Q: How does a binder grip a site that mixes small side chains and exposed backbone with greasy patches and charges of both signs? That is the problem posed by a DUF2093 domain-containing protein from Hyphomicrobiales. The binder is a nanobody, with numbering sequential along each chain.

The target sequence is: MNRFESPRSSEAVLRYLDGDYEIVKHGSFVSCAVTGAPIPLDELKYWSVARQEPYASGLISFERELEMNPELRSRKKA

The starting nanobody is: EVQLVESGGGLVQAGGSLRLSCVASGIGSNLNSMAWYRQPPGNERDWVATIYKNLALYADSVKGRFTVSRDNAKNTLYLQMNSLEPEDTATYYCWDVTKDIWGQGTLVTVSS

Predicted complex (target, then binder):
């Protein structure tokens, strides 16, 4: 079992798309892919389609992108 | 394989303090994204705190009372719990969020 117990009964499962998402399993929140913090669906604004990962904030989304694509750090200066 | 082992739980009176430890071991272990969750008796588990890179995040119910930290040299995640309340009674788990690996849990009982 990937987790000690099943996800909480109110946790949703989503499929992330460009600009939207589809609900695979109904629920009220998802867990941030990098912090584990719950994100209510009505507050979910940031995700990666390629990684199928939701993020709790834009800061976390940005930090995750730098982590997964280290070459972006060297491109900060214009 | 990464393995996580929690320790430091026990019985404590309300207003007291405990420090939980979570030791990570195994090939590929790191503490880049680590969380504490808790499951009160008879209830669903709740997120408590996370350390991600240099960011520390807390659930509202523990903010100001709990502090998450890590010691990379010891591969250990800590949760310092102060001003404990009976509502903090739970089994506490550490979780490597990006690898989806959980520890076995450590029981904290806060008596009034």

A: In general, it must match the shape while giving buried polar groups new partners for the water they lose. All the structures and binding effects discussed here are computed predictions, not laboratory measurements. Each design is compared with the parent sequence, meaning the best one so far.

Q: What does Tyr52Val do in the binder's CDR2?

A: Computed binding goes down sharply. The tyrosine lies against target Val34 and Glu63 and hydrogen-bonds to Glu67 and the Arg64 backbone. With valine, no reliable bound arrangement emerges, probably because a short, nonpolar branch cannot span those partners.

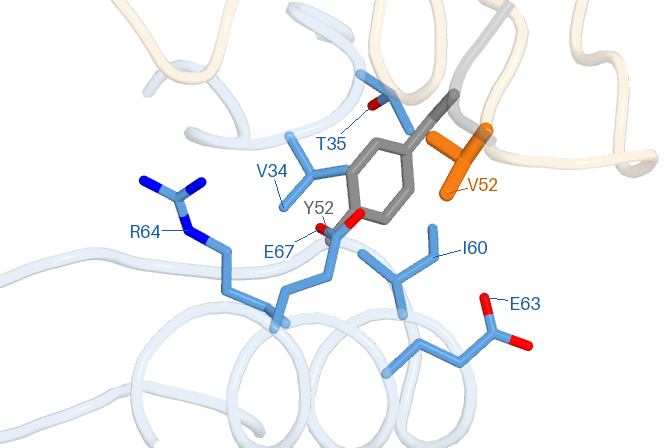
Tyr52Val is shown with the old side chain in gray, the new one in orange, and target residues including Val34, Glu63, Arg64 and Glu67 in blue. These views use one predicted model apiece and draw its polar contacts as dashes; the text counts only contacts that most of the models share.

Q: And Thr50Leu, also in CDR2?

A: That swap is predicted to be severely damaging. Threonine touches target Thr35 and hydrogen-bonds to its backbone, whereas the leucine design cannot be placed with confidence. Leucine lacks the hydroxyl and may be too bulky here.

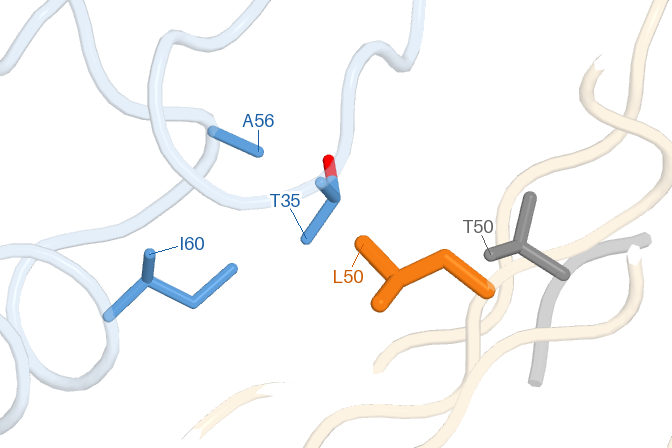
Thr50Leu is shown beside target Thr35, Ala56 and Ile60.

Q: What about Thr98Tyr in CDR3?

A: The modelled interface improves greatly, and this becomes the parent sequence. Threonine meets only target Val34; tyrosine keeps that contact and also reaches Glu67, resting against it and forming a hydrogen bond. Binder Trp47 leaves target Gly36, and binder Tyr52 loses its bond to the Arg64 backbone. The added reach may contribute, although this comparison cannot separate gaining tyrosine from removing threonine.

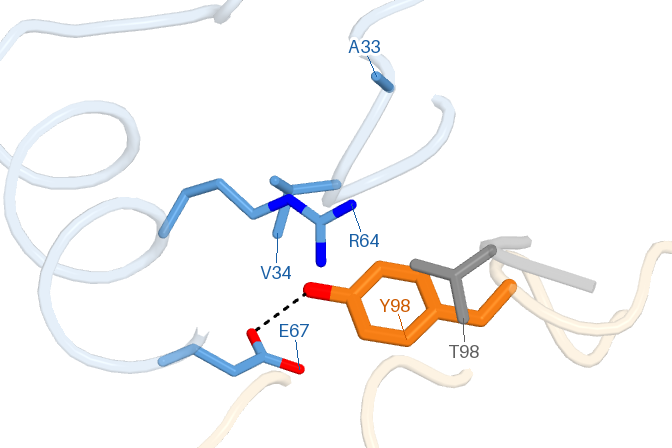
Thr98Tyr appears with target Ala33, Val34, Arg64 and Glu67.

Q: How does Asn32Leu fare in CDR1?

A: It is predicted to be neutral, and the parent sequence stays. A hydrogen bond to target Glu67 gives way to simple packing, and some other contacts lapse, including binder Leu57 against target Thr35. The asparagine's bond seems dispensable.

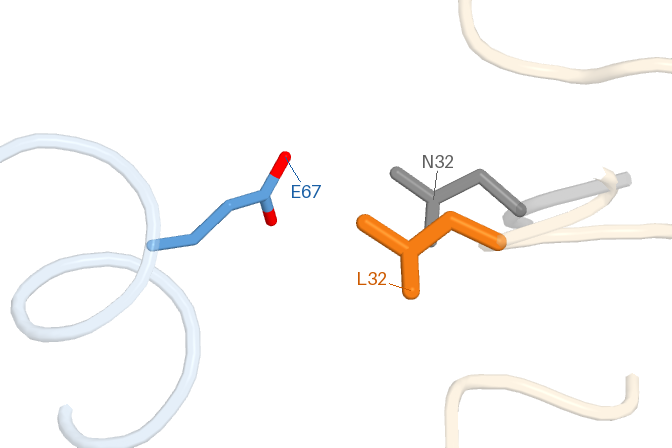
Asn32Leu is drawn next to target Glu67.

Q: And Asn32Asp at the same position?

A: This design is expected to be a weaker binder. Aspartate gives up the bond to target Glu67 and finds no lasting partner, while binder Lys53 loses its salt bridge and backbone hydrogen bond to target Glu63. A negative charge near these glutamates is plausibly repelled, as an uncharged leucine would not be.

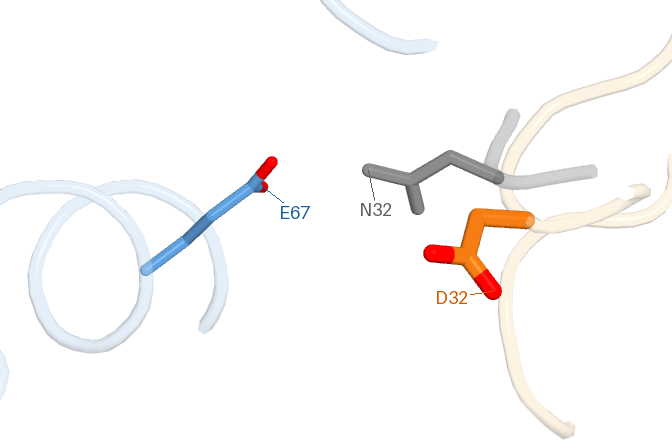
Asn32Asp is shown with target Glu67.

Q: What happens next door with Ser33Asn?

A: Computed binding goes down. Like serine, asparagine hydrogen-bonds to the backbone of target Val34, and it adds packing there. Some contacts form elsewhere, but binder Asn32, Trp95 and Val97 let go of target Glu67, Gly36 and Thr35, respectively. The larger side chain may unsettle its neighbours.

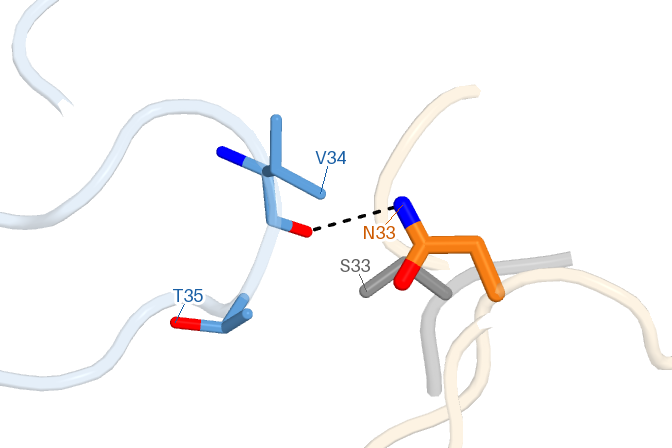
Ser33Asn appears beside target Val34 and Thr35.

Q: What comes of Leu55Phe/Leu57Phe in CDR2?

A: The pair is predicted to be beneficial and joins the parent sequence. Position 55 keeps target Leu59 and adds Glu63; position 57 keeps target Thr35 and adds Ile60. Broader rings probably cover the target's helical surface better, outweighing losses such as binder Asn32's bond to Glu67. Neither swap can be credited alone.

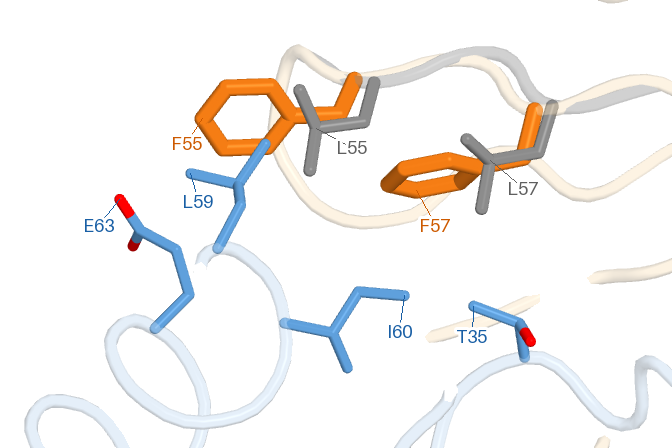
Leu55Phe/Leu57Phe is shown with target Thr35, Leu59, Ile60 and Glu63.

Q: What does Thr50Ser do?

A: Computed binding goes up, so serine is carried forward. It touches target Thr35 and bonds to its backbone just as threonine does. Meanwhile, binder Val97 gains contact with target Val34 and Gly36, and binder Tyr98 with target Arg64. Dropping a methyl group while keeping the hydroxyl may let the surfaces settle closer, which also fits leucine's result.

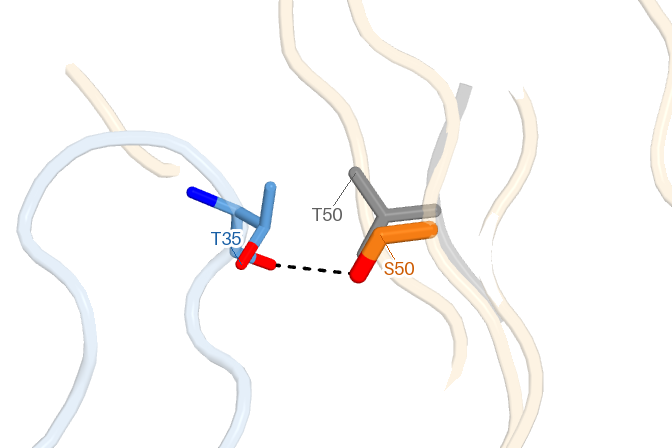
Thr50Ser is drawn beside target Thr35.

Q: How about Tyr52Phe/Tyr98Phe, which removes a hydroxyl from each ring?

A: The modelled interface deteriorates badly. Both rings still touch target Val34, with Phe52 also on Glu63 and Phe98 on Arg64. Gone are the hydrogen bonds from position 52 to target Glu67 and the Glu63 and Arg64 backbone, and from position 98 to Arg64 and Glu67. Packing alone seems insufficient, though either swap could account for most of the loss.

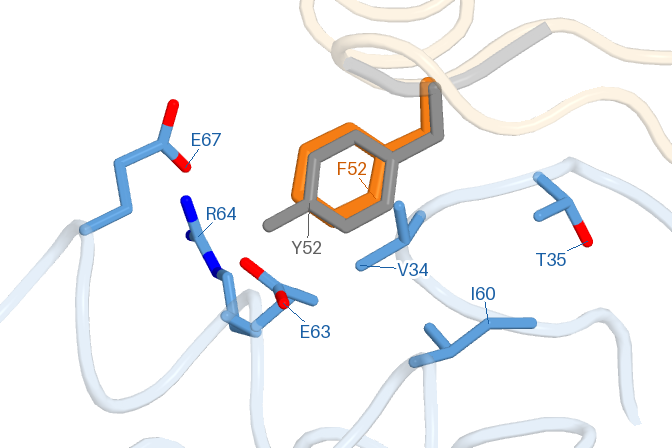
Tyr52Phe is shown among target residues including Val34, Glu63, Arg64 and Glu67.

Q: And Phe55Ser in CDR2?

A: A much weaker binder is expected. The ring rests on target Leu59 and Glu63, while serine holds no consistent contact. Binder Tyr52 and Lys53 also lose their hydrogen bonds to the target's helical backbone, suggesting that a large nonpolar group here steadies the whole loop.

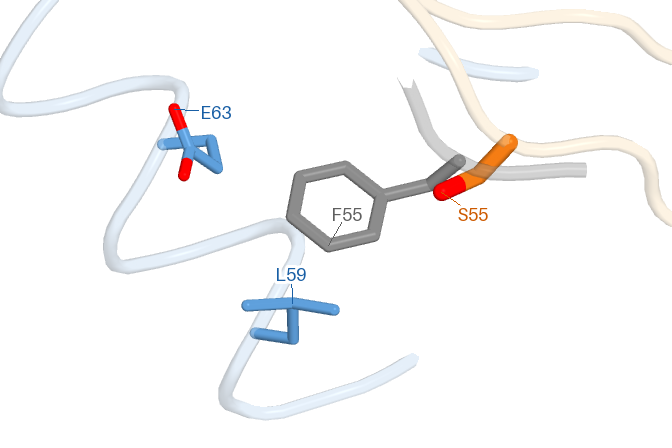
Phe55Ser appears with target Leu59 and Glu63.

Q: What is the effect of Val97Thr/Tyr98Lys in CDR3?

A: The combination is predicted to be deleterious. Valine spans target Val34, Thr35 and Gly36; threonine touches only Val34, though it bonds to that backbone. Lysine replaces tyrosine's hydrogen bonds with a salt bridge to target Glu67, but brings positive charge close to target Arg64. Lost packing, repulsion or both could be responsible.

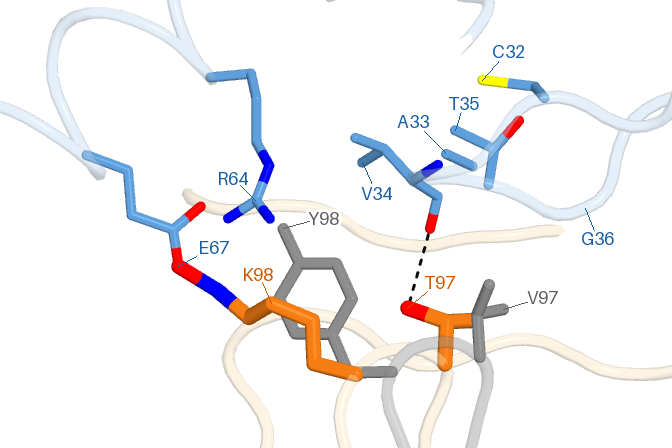
Val97Thr/Tyr98Lys is drawn with target residues including Val34, Thr35, Gly36, Arg64 and Glu67.

Q: How does Tyr98Trp turn out?

A: Computed binding goes down steeply. Tryptophan still lies against target Arg64 and Glu67 but no longer hydrogen-bonds to them, and it leaves Val34 while bonding to the Ala33 backbone. Binder Tyr52 also loses its bond to the backbone of target Arg64. The bigger ring may disturb the fit nearby.

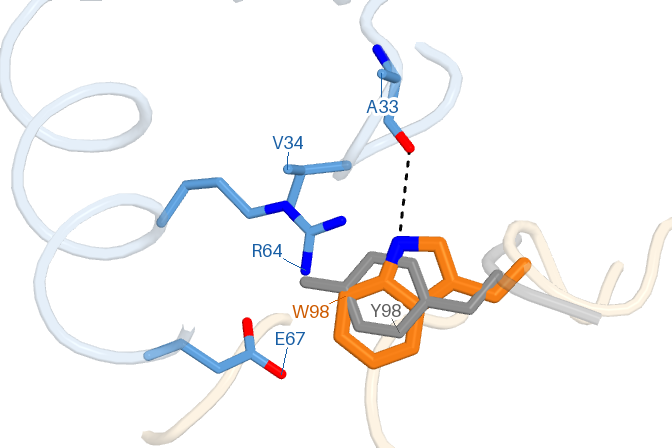
Tyr98Trp is shown near target Ala33, Val34, Arg64 and Glu67.

Q: And Tyr98Ala?

A: It is predicted to be tolerated, with no real change, and the parent sequence keeps tyrosine. Alanine gives up the contacts with target Val34, Arg64 and Glu67. Binder Asn32 regains its bond to Glu67, and binder Tyr52 picks up target Ile60 while losing its bond to the Glu63 backbone. These shifts may compensate, but the contacts do not fully explain the result. Tyrosine's own interactions appear replaceable here, so its earlier gain may partly reflect a poor fit of threonine.

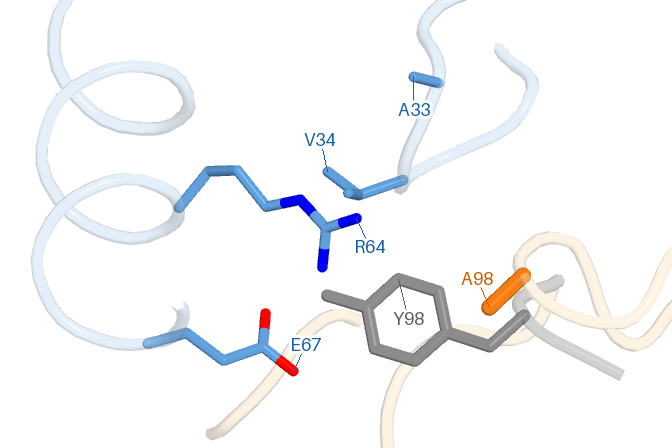
Tyr98Ala appears alongside target Ala33, Val34, Arg64 and Glu67.

Q: What about Ser50Thr/Tyr52Ser in CDR2?

A: This design is predicted to be highly damaging. In the parent sequence, Ser50 holds target Thr35 and Tyr52 bridges target Val34 and the helix; after the swaps, no trustworthy complex is found. Losing the ring is a likely cause, given Tyr52Val, but the restored methyl group may add to it.

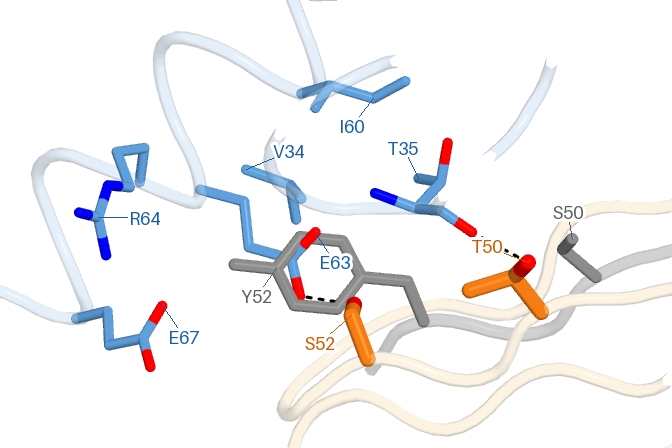
Ser50Thr/Tyr52Ser is shown with target residues including Val34, Thr35, Glu63 and Glu67.

Q: What does Ser33Gly do in CDR1?

A: The modelled interface deteriorates. Serine's hydrogen bond to the backbone of target Val34 disappears, and glycine only grazes that residue, although binder Asn32 recovers its bond to target Glu67. Together with the asparagine result, this suggests that the position suits a small side chain able to hydrogen-bond.

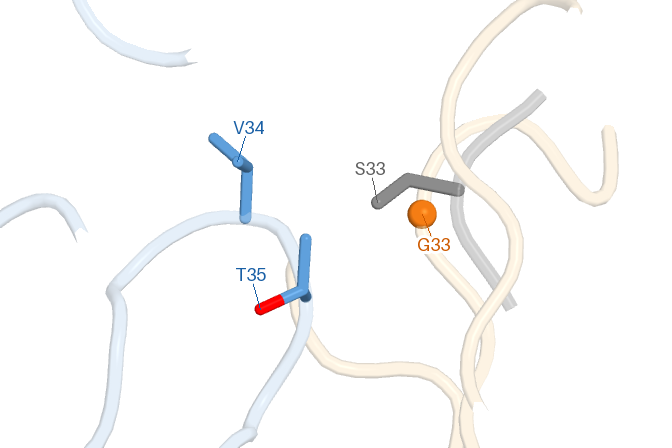
Ser33Gly is drawn near target Val34 and Thr35.

Q: And Ser50Thr/Val97Ile, across CDR2 and CDR3?

A: That is expected to be a far weaker binder. Threonine keeps serine's contacts with target Thr35, and isoleucine keeps valine's with Val34 and Thr35. However, both position 97 and binder Trp95 lose target Gly36, which binder Trp47 now touches. The extra bulk may prop the surfaces apart, but isoleucine's share is not isolated.

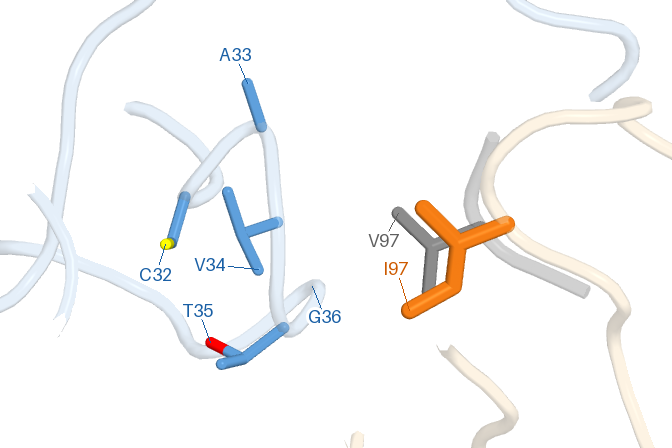
Val97Ile is shown with target Cys32, Ala33, Val34, Thr35 and Gly36.

Q: Which design comes out best overall?

A: The one carrying Thr50Ser/Leu55Phe/Leu57Phe/Thr98Tyr. It is expected to be a far stronger binder than the starting nanobody, and its interface is predicted with confidence.

Its sequence is: EVQLVESGGGLVQAGGSLRLSCVASGIGSNLNSMAWYRQPPGNERDWVASIYKNFAFYADSVKGRFTVSRDNAKNTLYLQMNSLEPEDTATYYCWDVYKDIWGQGTLVTVSS

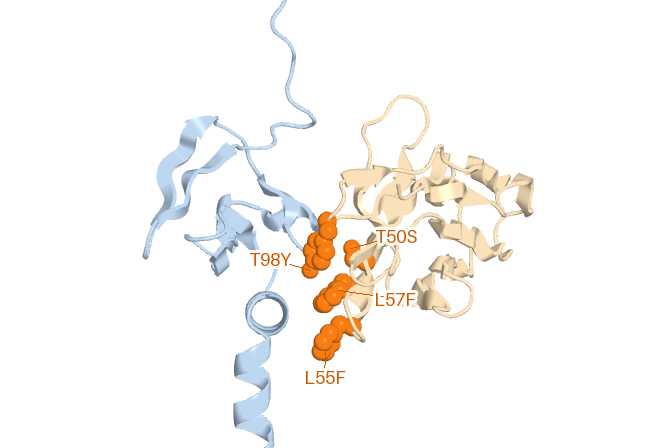
The whole final complex shows the target in pale blue and the binder in pale orange, with side chains that differ from the start as orange spheres.

Q: So what does this target want from a binder?

A: Along target Val34, Thr35 and Gly36, the predictions favor compact side chains: serines at binder positions 33 and 50 to hydrogen-bond to the backbone, and valine at 97 for close packing. Against the target's helical surface from Leu59 to Glu67, they favor aromatic rings: tyrosine at 52 for packing and hydrogen bonds, and phenylalanines at 55 and 57 together. Tyrosine suits position 98, although alanine does about as well in the final setting.

The predictions disfavor extra bulk at 33 or 50, glycine at 33, small residues at 52 or 55, a negative charge at 32 and tryptophan at 98. From paired swaps only, they also caution against replacing Val97, putting lysine at 98 near target Arg64, or removing the hydroxyls of both Tyr52 and Tyr98.